# Mutating a minibinder against RuvC

A tyrosine on a helix of RuvC, the bacterial endonuclease that resolves Holliday junctions, marks this binding site. Around it lie a largely nonpolar loop, a strand lysine and acidic residues further along the same helix.

The target sequence is: MKILGIRVEPKKTTFVVINCEGDNFTIINNECIKVPAALDFPEKLKYIRSCVLDILREYTISIAGIRIAESNSQNLDVTRLHIEGVIQEAFASSSVDKYFTGRKTSIASRLNMKPKQLELIIKGNNGYELLGHWELLKNNNAREAALVAMGALA

The starting 65-residue minibinder is: MRLSLFIRILEYLLEALRQGHLEEAEFFAEELREGFAEVPGEEYGKYARYYRIYKRARARYERMR

Co-folded model of the target and the binder:
């Protein structure tokens, strides 16, 4: 089965696809969907939604996770929030069996680790041995996408 | 870039050109150029039909800008 993880930024959305065969978990794709600056805002949302639905269908995703903004953020980005909302709606409108909306503490809890351990893995200071091809994830957002996907599985 | 995403972005490029929306066309044409550059050579056959459509669309964009 295949698992999707998503991390949203105002100008791009990062996703990771994980293949699960028994106890064997491997990263099979990591890409970004850039937000088209020239589109009006409703069209930006439509574009991102369409891309996410394509991914959900193409990989036949059964379990999906999205890393959402912290509720106490001092610099909460409205564009990010709207995109996060559209992606959650896409999960609900698809064949996804189970989905998870995660923040740092809930992701860490699901992965049976402390938030500080999770943070070190996100920043690339520590590896994450359960996922094959972890080294292909080049930045914090890709690592968060992968970790929230694993949180959705747990 | 996955083939399905290449095709979807190509559809957006063609629509932008039909509508005369040159800023949108520029964005999508550049996404396709970058995305195709990442495709391994052994997979080019899967893209061949769509790549030809993209090249014609790109030429049209260059004439319009």
């Amino acid at each position: 089965m295949k698992i999707l993880g998503i991390r949203v930024e105002p100008k791009k959305t990062t996703f990771v696809v994980i293949n699960c065969e028994g106890d064997n978990f491997t990263i099979i794709n990591n890409e970004c969907i850039k937000v088209p600056a020239a589109l009006d805002f409703p069209e930006k949302l439509k574009y991102i939604r369409s891309c996410v639905l394509d991914i959900l269908r193409e990989y036949t995703i059964s379990i999906a996770g999205i890393r959402i903004a912290e509720s106490n953020s001092q610099n909460l980005d409205v564009t990010r929030l709207h995109i996060e909302g559209v992606i959650q709606e896409a999960f609900a409108s698809s064949s996804v069996d189970k989905y998870f909306t995660g923040r740092k503490t809930s992701i860490a809890s699901r992965l049976n680790m402390k938030p500080k351990q999770l943070e070190l893995i996100i920043k690339g200071n520590n590896g994450y041995e359960l996922l094959g091809h972890w080294e292909l994830l080049k930045n914090n957002n890709a690592r968060e996408a992968a970790l929230v996907a694993m949180g959705a599985l747990a | 870039m996955r083939l399905s995403l290449f095709i979807r972005i190509l559809e957006y490029l063609l629509e932008a050109l039909r509508q005369g929306h040159l800023e949108e066309a520029e964005f999508f044409a550049e996404e396709l150029r970058e995305g195709f550059a990442e495709v391994p050579g052994e997979e080019y056959g899967k893209y061949a039909r769509y790549y030809r459509i993209y090249k014609r669309a790109r030429a049209r964009y260059e004439r319009m800008r």

All structures and binding effects here are model predictions, and none comes from experiment. Each candidate makes one mutation in the running best, initially the starting design.

## E24L

Glu24, on the binder's second helix, rests against Ala38 and Leu39 in the target's loop. The predicted effect of E24L on binding is strongly favorable, and this candidate becomes the running best. Leucine keeps both neighbors and adds target Pro36, probably suiting this nonpolar patch better than a carboxylate does. Farther off, binder Arg2 trades its salt bridge with target Glu31 for a hydrogen bond to target Tyr59.

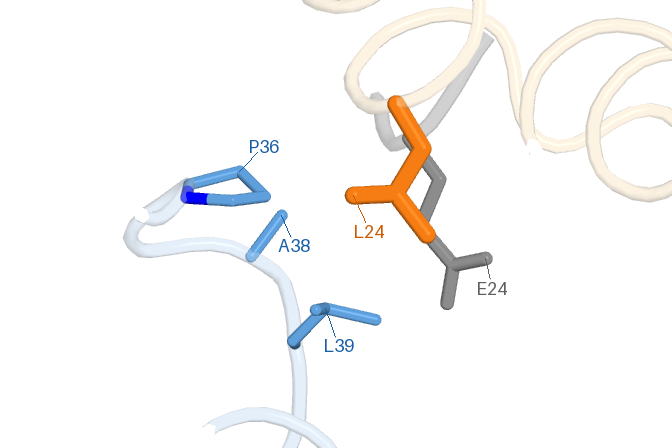
E24L beside target Pro36, Ala38 and Leu39, with the old side chain gray, the new one orange and target residues blue. The close-ups each come from a single predicted structure, whose polar contacts are dashed; the text counts only contacts that most of the models share.

## F6V

Phe6, on the binder's first helix, makes no lasting contact with RuvC. In mutant F6V, predicted binding is about the same, and the running best stands. Valine also stays clear of the target, which likely explains the indifference.

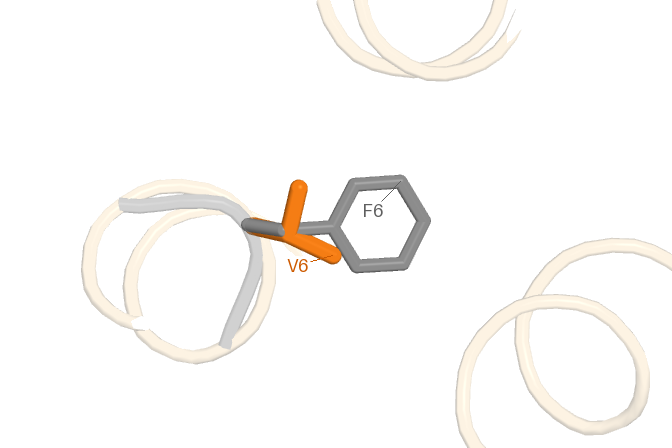
F6V, with no target residue near enough to draw.

## Y12I

Binder Tyr12, also on the first helix, lies against the site's landmark tyrosine, Tyr47. Relative to the running best, Y12I is predicted to strongly disfavor complex formation. Isoleucine still reaches Tyr47, but a branched side chain may substitute poorly for a broad ring. Binder Arg2 and Ser4 also lose hydrogen bonds to the target.

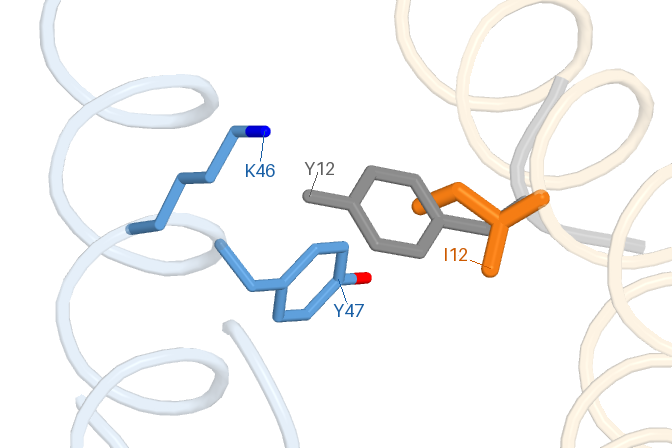
Y12I with target Lys46 and Tyr47.

## R2Y

Arg2, in the binder's opening loop, touches target Asn29 and Ile55, forms a salt bridge with Glu58, and hydrogen-bonds to Tyr59 and, through its backbone, to Glu31. Introducing R2Y sharply lowers the computed affinity. Tyrosine keeps the backbone bond and reaches target Phe15 and the Cys51 backbone, but the salt bridge goes, and binder Leu5 loses target Phe15 and Ile55. The rigid ring may be crowding Leu5 out.

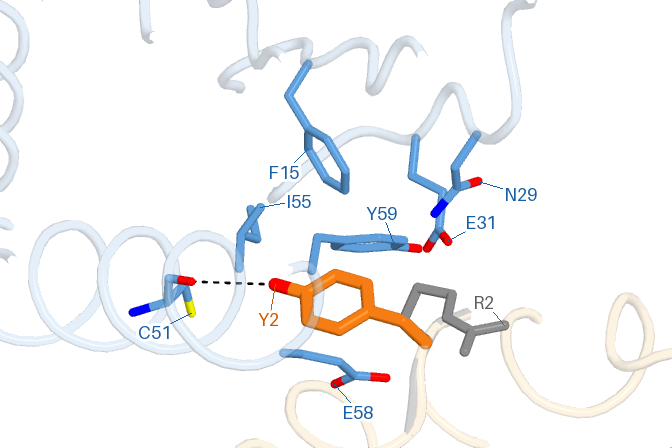
R2Y among target Phe15, Asn29, Glu31, Cys51, Ile55, Glu58 and Tyr59.

## Y12E

This mutation puts an acid where binder Tyr12 meets target Tyr47. Compared with the running best, Y12E produces far looser binding in the model. Glutamate still touches Tyr47 and nothing else shifts, so the contacts alone don't explain the drop. Lost aromatic packing is a plausible cause.

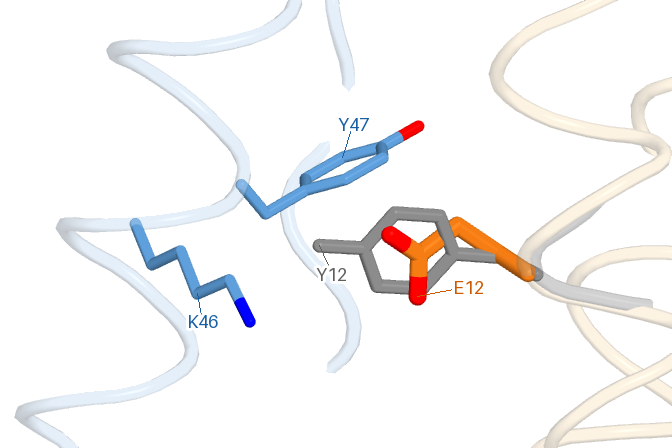
Y12E with target Lys46 and Tyr47.

## L24F

Binder Leu24 covers target Pro36, Ala38 and Leu39. Engineered into the running best, L24F greatly loosens predicted binding. Phenylalanine meets the same residues, but binder Glu23 leaves target Ala38, and binder Glu31 loses its salt bridge to target Lys34. I suspect the larger ring nudges the second helix out of position.

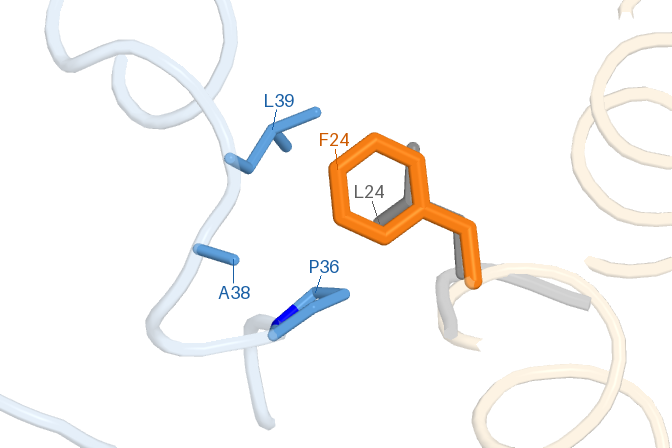
L24F against target Pro36, Ala38 and Leu39.

## L5Y

Leu5, on the binder's first helix, nestles among target Phe15, Cys51 and Ile55. The computed effect of L5Y on binding is very unfavorable. Tyrosine abandons that hydrophobic cluster and hydrogen-bonds to target Tyr47, while binder Ser4 loses some of its hold on target Glu58. It is probably too long and polar for the space leucine fills.

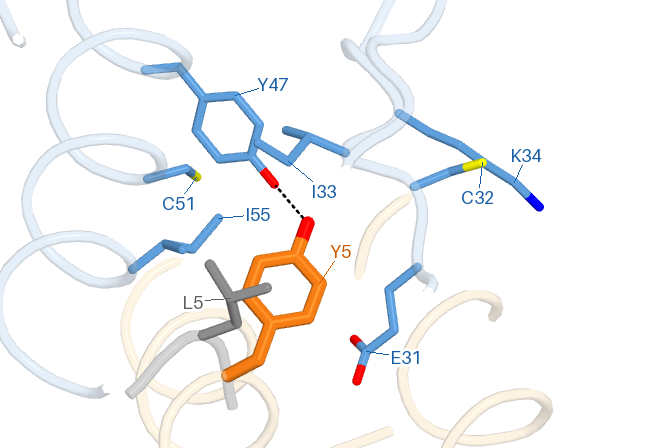
L5Y with nearby target residues, including Lys34, Tyr47, Cys51 and Ile55.

## Y12Q

Here a neutral amide replaces the ring of binder Tyr12 beside target Tyr47. In mutant Y12Q, predicted binding is much diminished. Glutamine keeps the contact, as isoleucine and glutamate do. Since nonpolar, charged and neutral polar replacements all fare badly, the missing ring is the likeliest common cause.

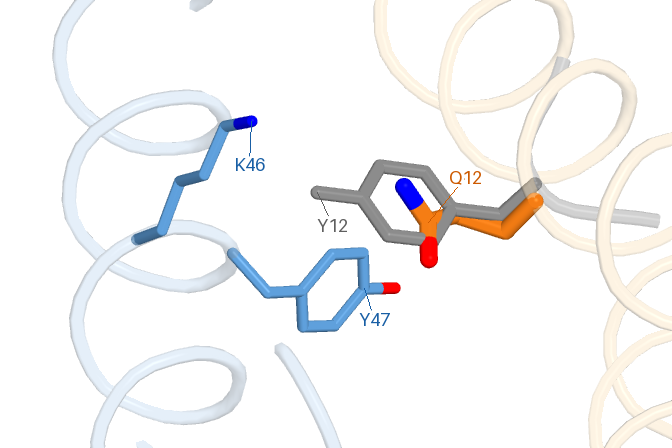
Y12Q with target Lys46 and Tyr47.

## F28I

Phe28, on the binder's second helix, spans target Pro36 and Tyr47. Relative to the running best, F28I seems in the model to disfavor complex formation heavily. The mutant cannot be placed reliably on the target, so there are no new contacts to read. Perhaps isoleucine lacks the reach to link the target's loop and helix.

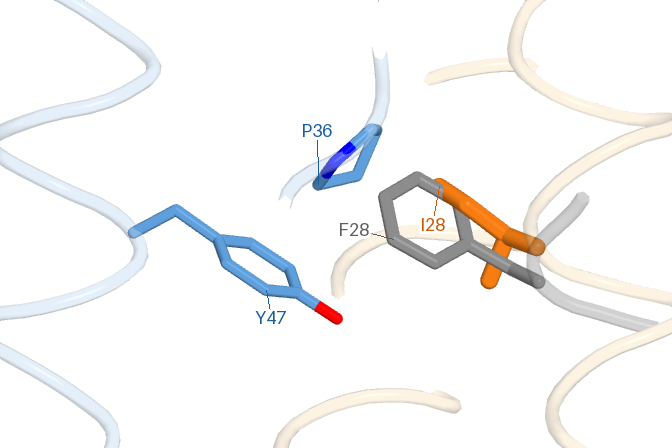
F28I with target Pro36 and Tyr47.

## R8H

Arg8, on the binder's first helix, leans on target Ser50 and forms a salt bridge with Asp54, close to the like charge of target Arg57. Introducing R8H greatly lowers the expected affinity. Histidine hydrogen-bonds to Ser50 and Asp54 and touches Cys51, but the salt bridge disappears and binder Leu5 slips off target Phe15 and Ile55. A shorter, mostly neutral side chain apparently cannot replace the ion pair.

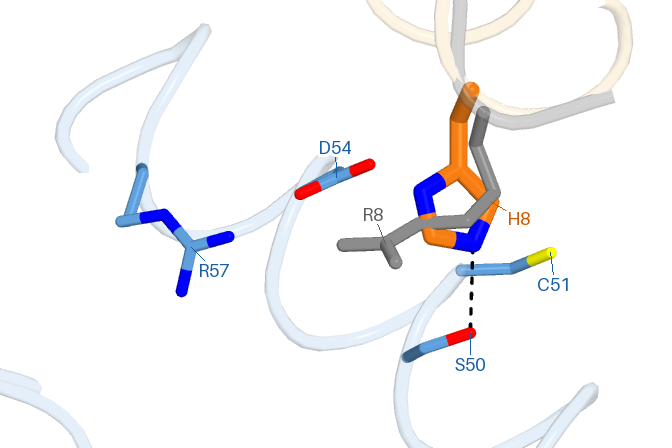
R8H with target Ser50, Cys51, Asp54 and Arg57.

## F27V

Phe27, on the binder's second helix, lies across target Lys34 and Pro36. Compared with the running best, F27V gives much looser predicted binding. Valine reaches only Pro36, while binder Leu24 loses that proline and binder Glu31 no longer nestles against Lys34. The ring probably helps seat its neighbors.

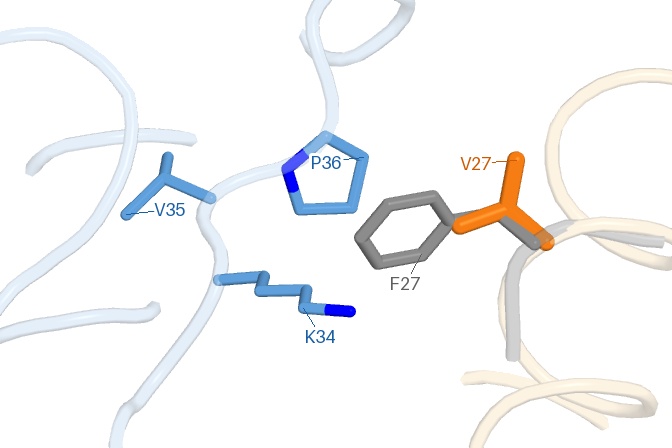
F27V with target Lys34, Val35 and Pro36.

## F27Y

This mutation adds a hydroxyl to binder Phe27, over target Lys34 and Pro36. Built into the running best, F27Y loosens modeled binding by a wide margin. Tyrosine keeps Pro36 and hydrogen-bonds to the Lys34 backbone, but both it and binder Glu31 lose their packing against that lysine. Satisfying the hydroxyl may pull the ring from its seat.

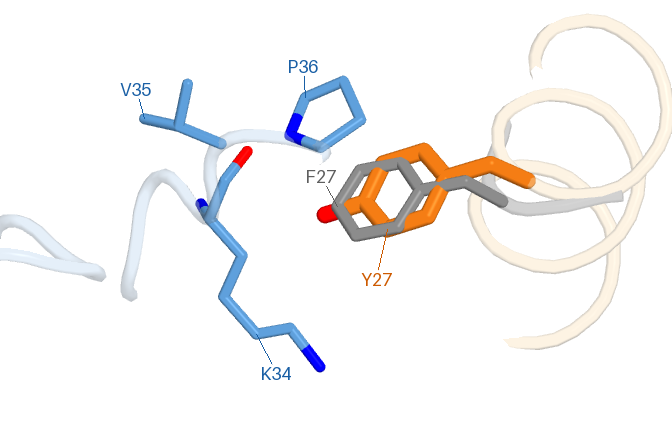
F27Y with target Lys34, Val35 and Pro36.

## F27A

Alanine removes the ring that binder Phe27 lays on target Lys34 and Pro36. The predicted effect of F27A is strongly unfavorable. Alanine retains only Pro36, binder Leu24 loses that proline, and binder Glu31 loses its salt bridge to Lys34. Binder Phe28 gains target Leu39, apparently too little to make up for the missing surface.

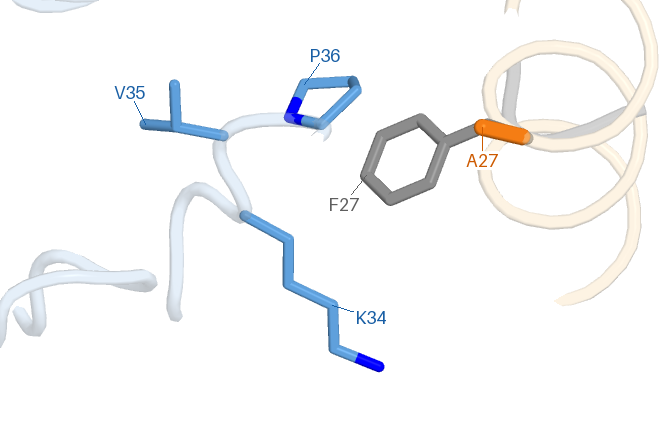
F27A with target Lys34, Val35 and Pro36.

## F27K

Lysine brings a positive charge to where binder Phe27 meets target Lys34 and Pro36. In mutant F27K, computed binding is severely diminished. No trustworthy bound arrangement emerges, though repulsion from Lys34 could plausibly compound the loss of the ring.

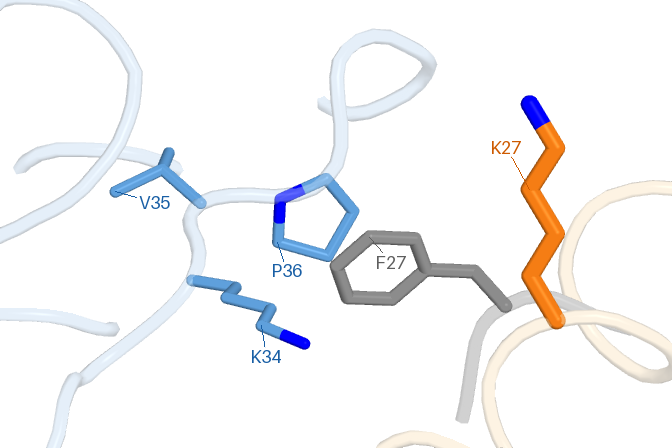
F27K with target Lys34, Val35 and Pro36.

## R8V

A short, nonpolar valine replaces binder Arg8, the partner of target Ser50 and Asp54. Relative to the running best, R8V is expected to disfavor complex formation strongly. The complex is too uncertain to inspect, but as with histidine, the result fits a need for reach and positive charge near Asp54.

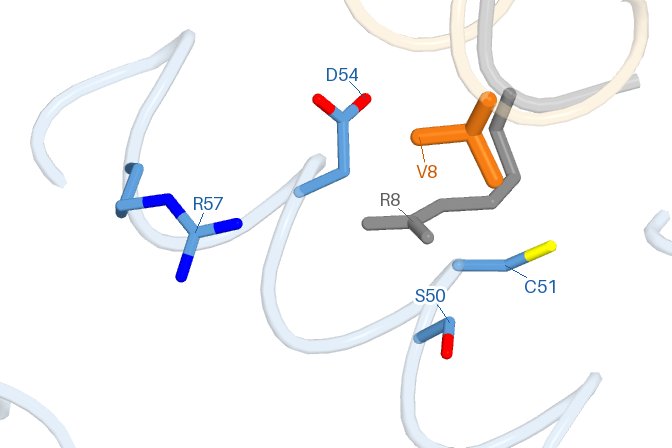
R8V with target Ser50, Cys51, Asp54 and Arg57.

## R2I

Binder Arg2 runs along target Asn29, Ile55, Glu58 and Tyr59, with its backbone bonded to target Glu31. Introducing R2I raises the predicted affinity, and the mutation is carried forward. Isoleucine gives up Asn29, the Glu58 salt bridge and the Tyr59 hydrogen bond, yet keeps the backbone bond and still rests on Ile55, Glu58 and Tyr59. Unlike tyrosine, it leaves binder Leu5 seated, which suggests that compact packing matters more here than charge.

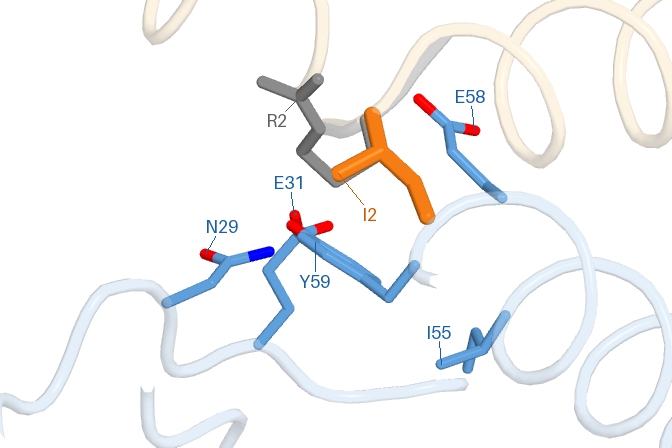
R2I with target Asn29, Glu31, Ile55, Glu58 and Tyr59.

## E24L with R2I

The best design overall combines E24L and R2I. It has a confidently modeled interface and is predicted to bind far better than the start.

Its sequence is: MILSLFIRILEYLLEALRQGHLELAEFFAEELREGFAEVPGEEYGKYARYYRIYKRARARYERMR

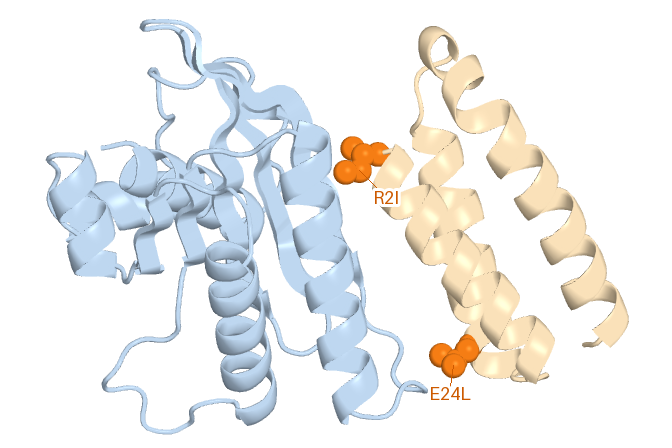
The final complex, with the target pale blue, the binder pale orange and the E24L and R2I side chains as orange spheres.

Along the target's loop and adjoining strand, the predictions favor closely fitted nonpolar side chains on the binder: Leu24 over Pro36, Ala38 and Leu39, Phe27 across Lys34 to Pro36, and Phe28 between Pro36 and Tyr47. Binder Glu31 and Glu34 pair with target Lys34, though no candidate tests them.

Along the target's helix, they favor an aromatic binder Tyr12 against Tyr47, a long, positive Arg8 for Asp54, Leu5 in the cluster of Phe15, Cys51 and Ile55, and a compact Ile2 beside Ile55 and Tyr59.

They argue against large rings at binder positions 2, 5 and 24, an acid at 24, shortening Arg8, and removing the rings at 12, 27 or 28. They also warn against trading packing or the Asp54 salt bridge for a new hydrogen bond, as L5Y, F27Y and R8H do.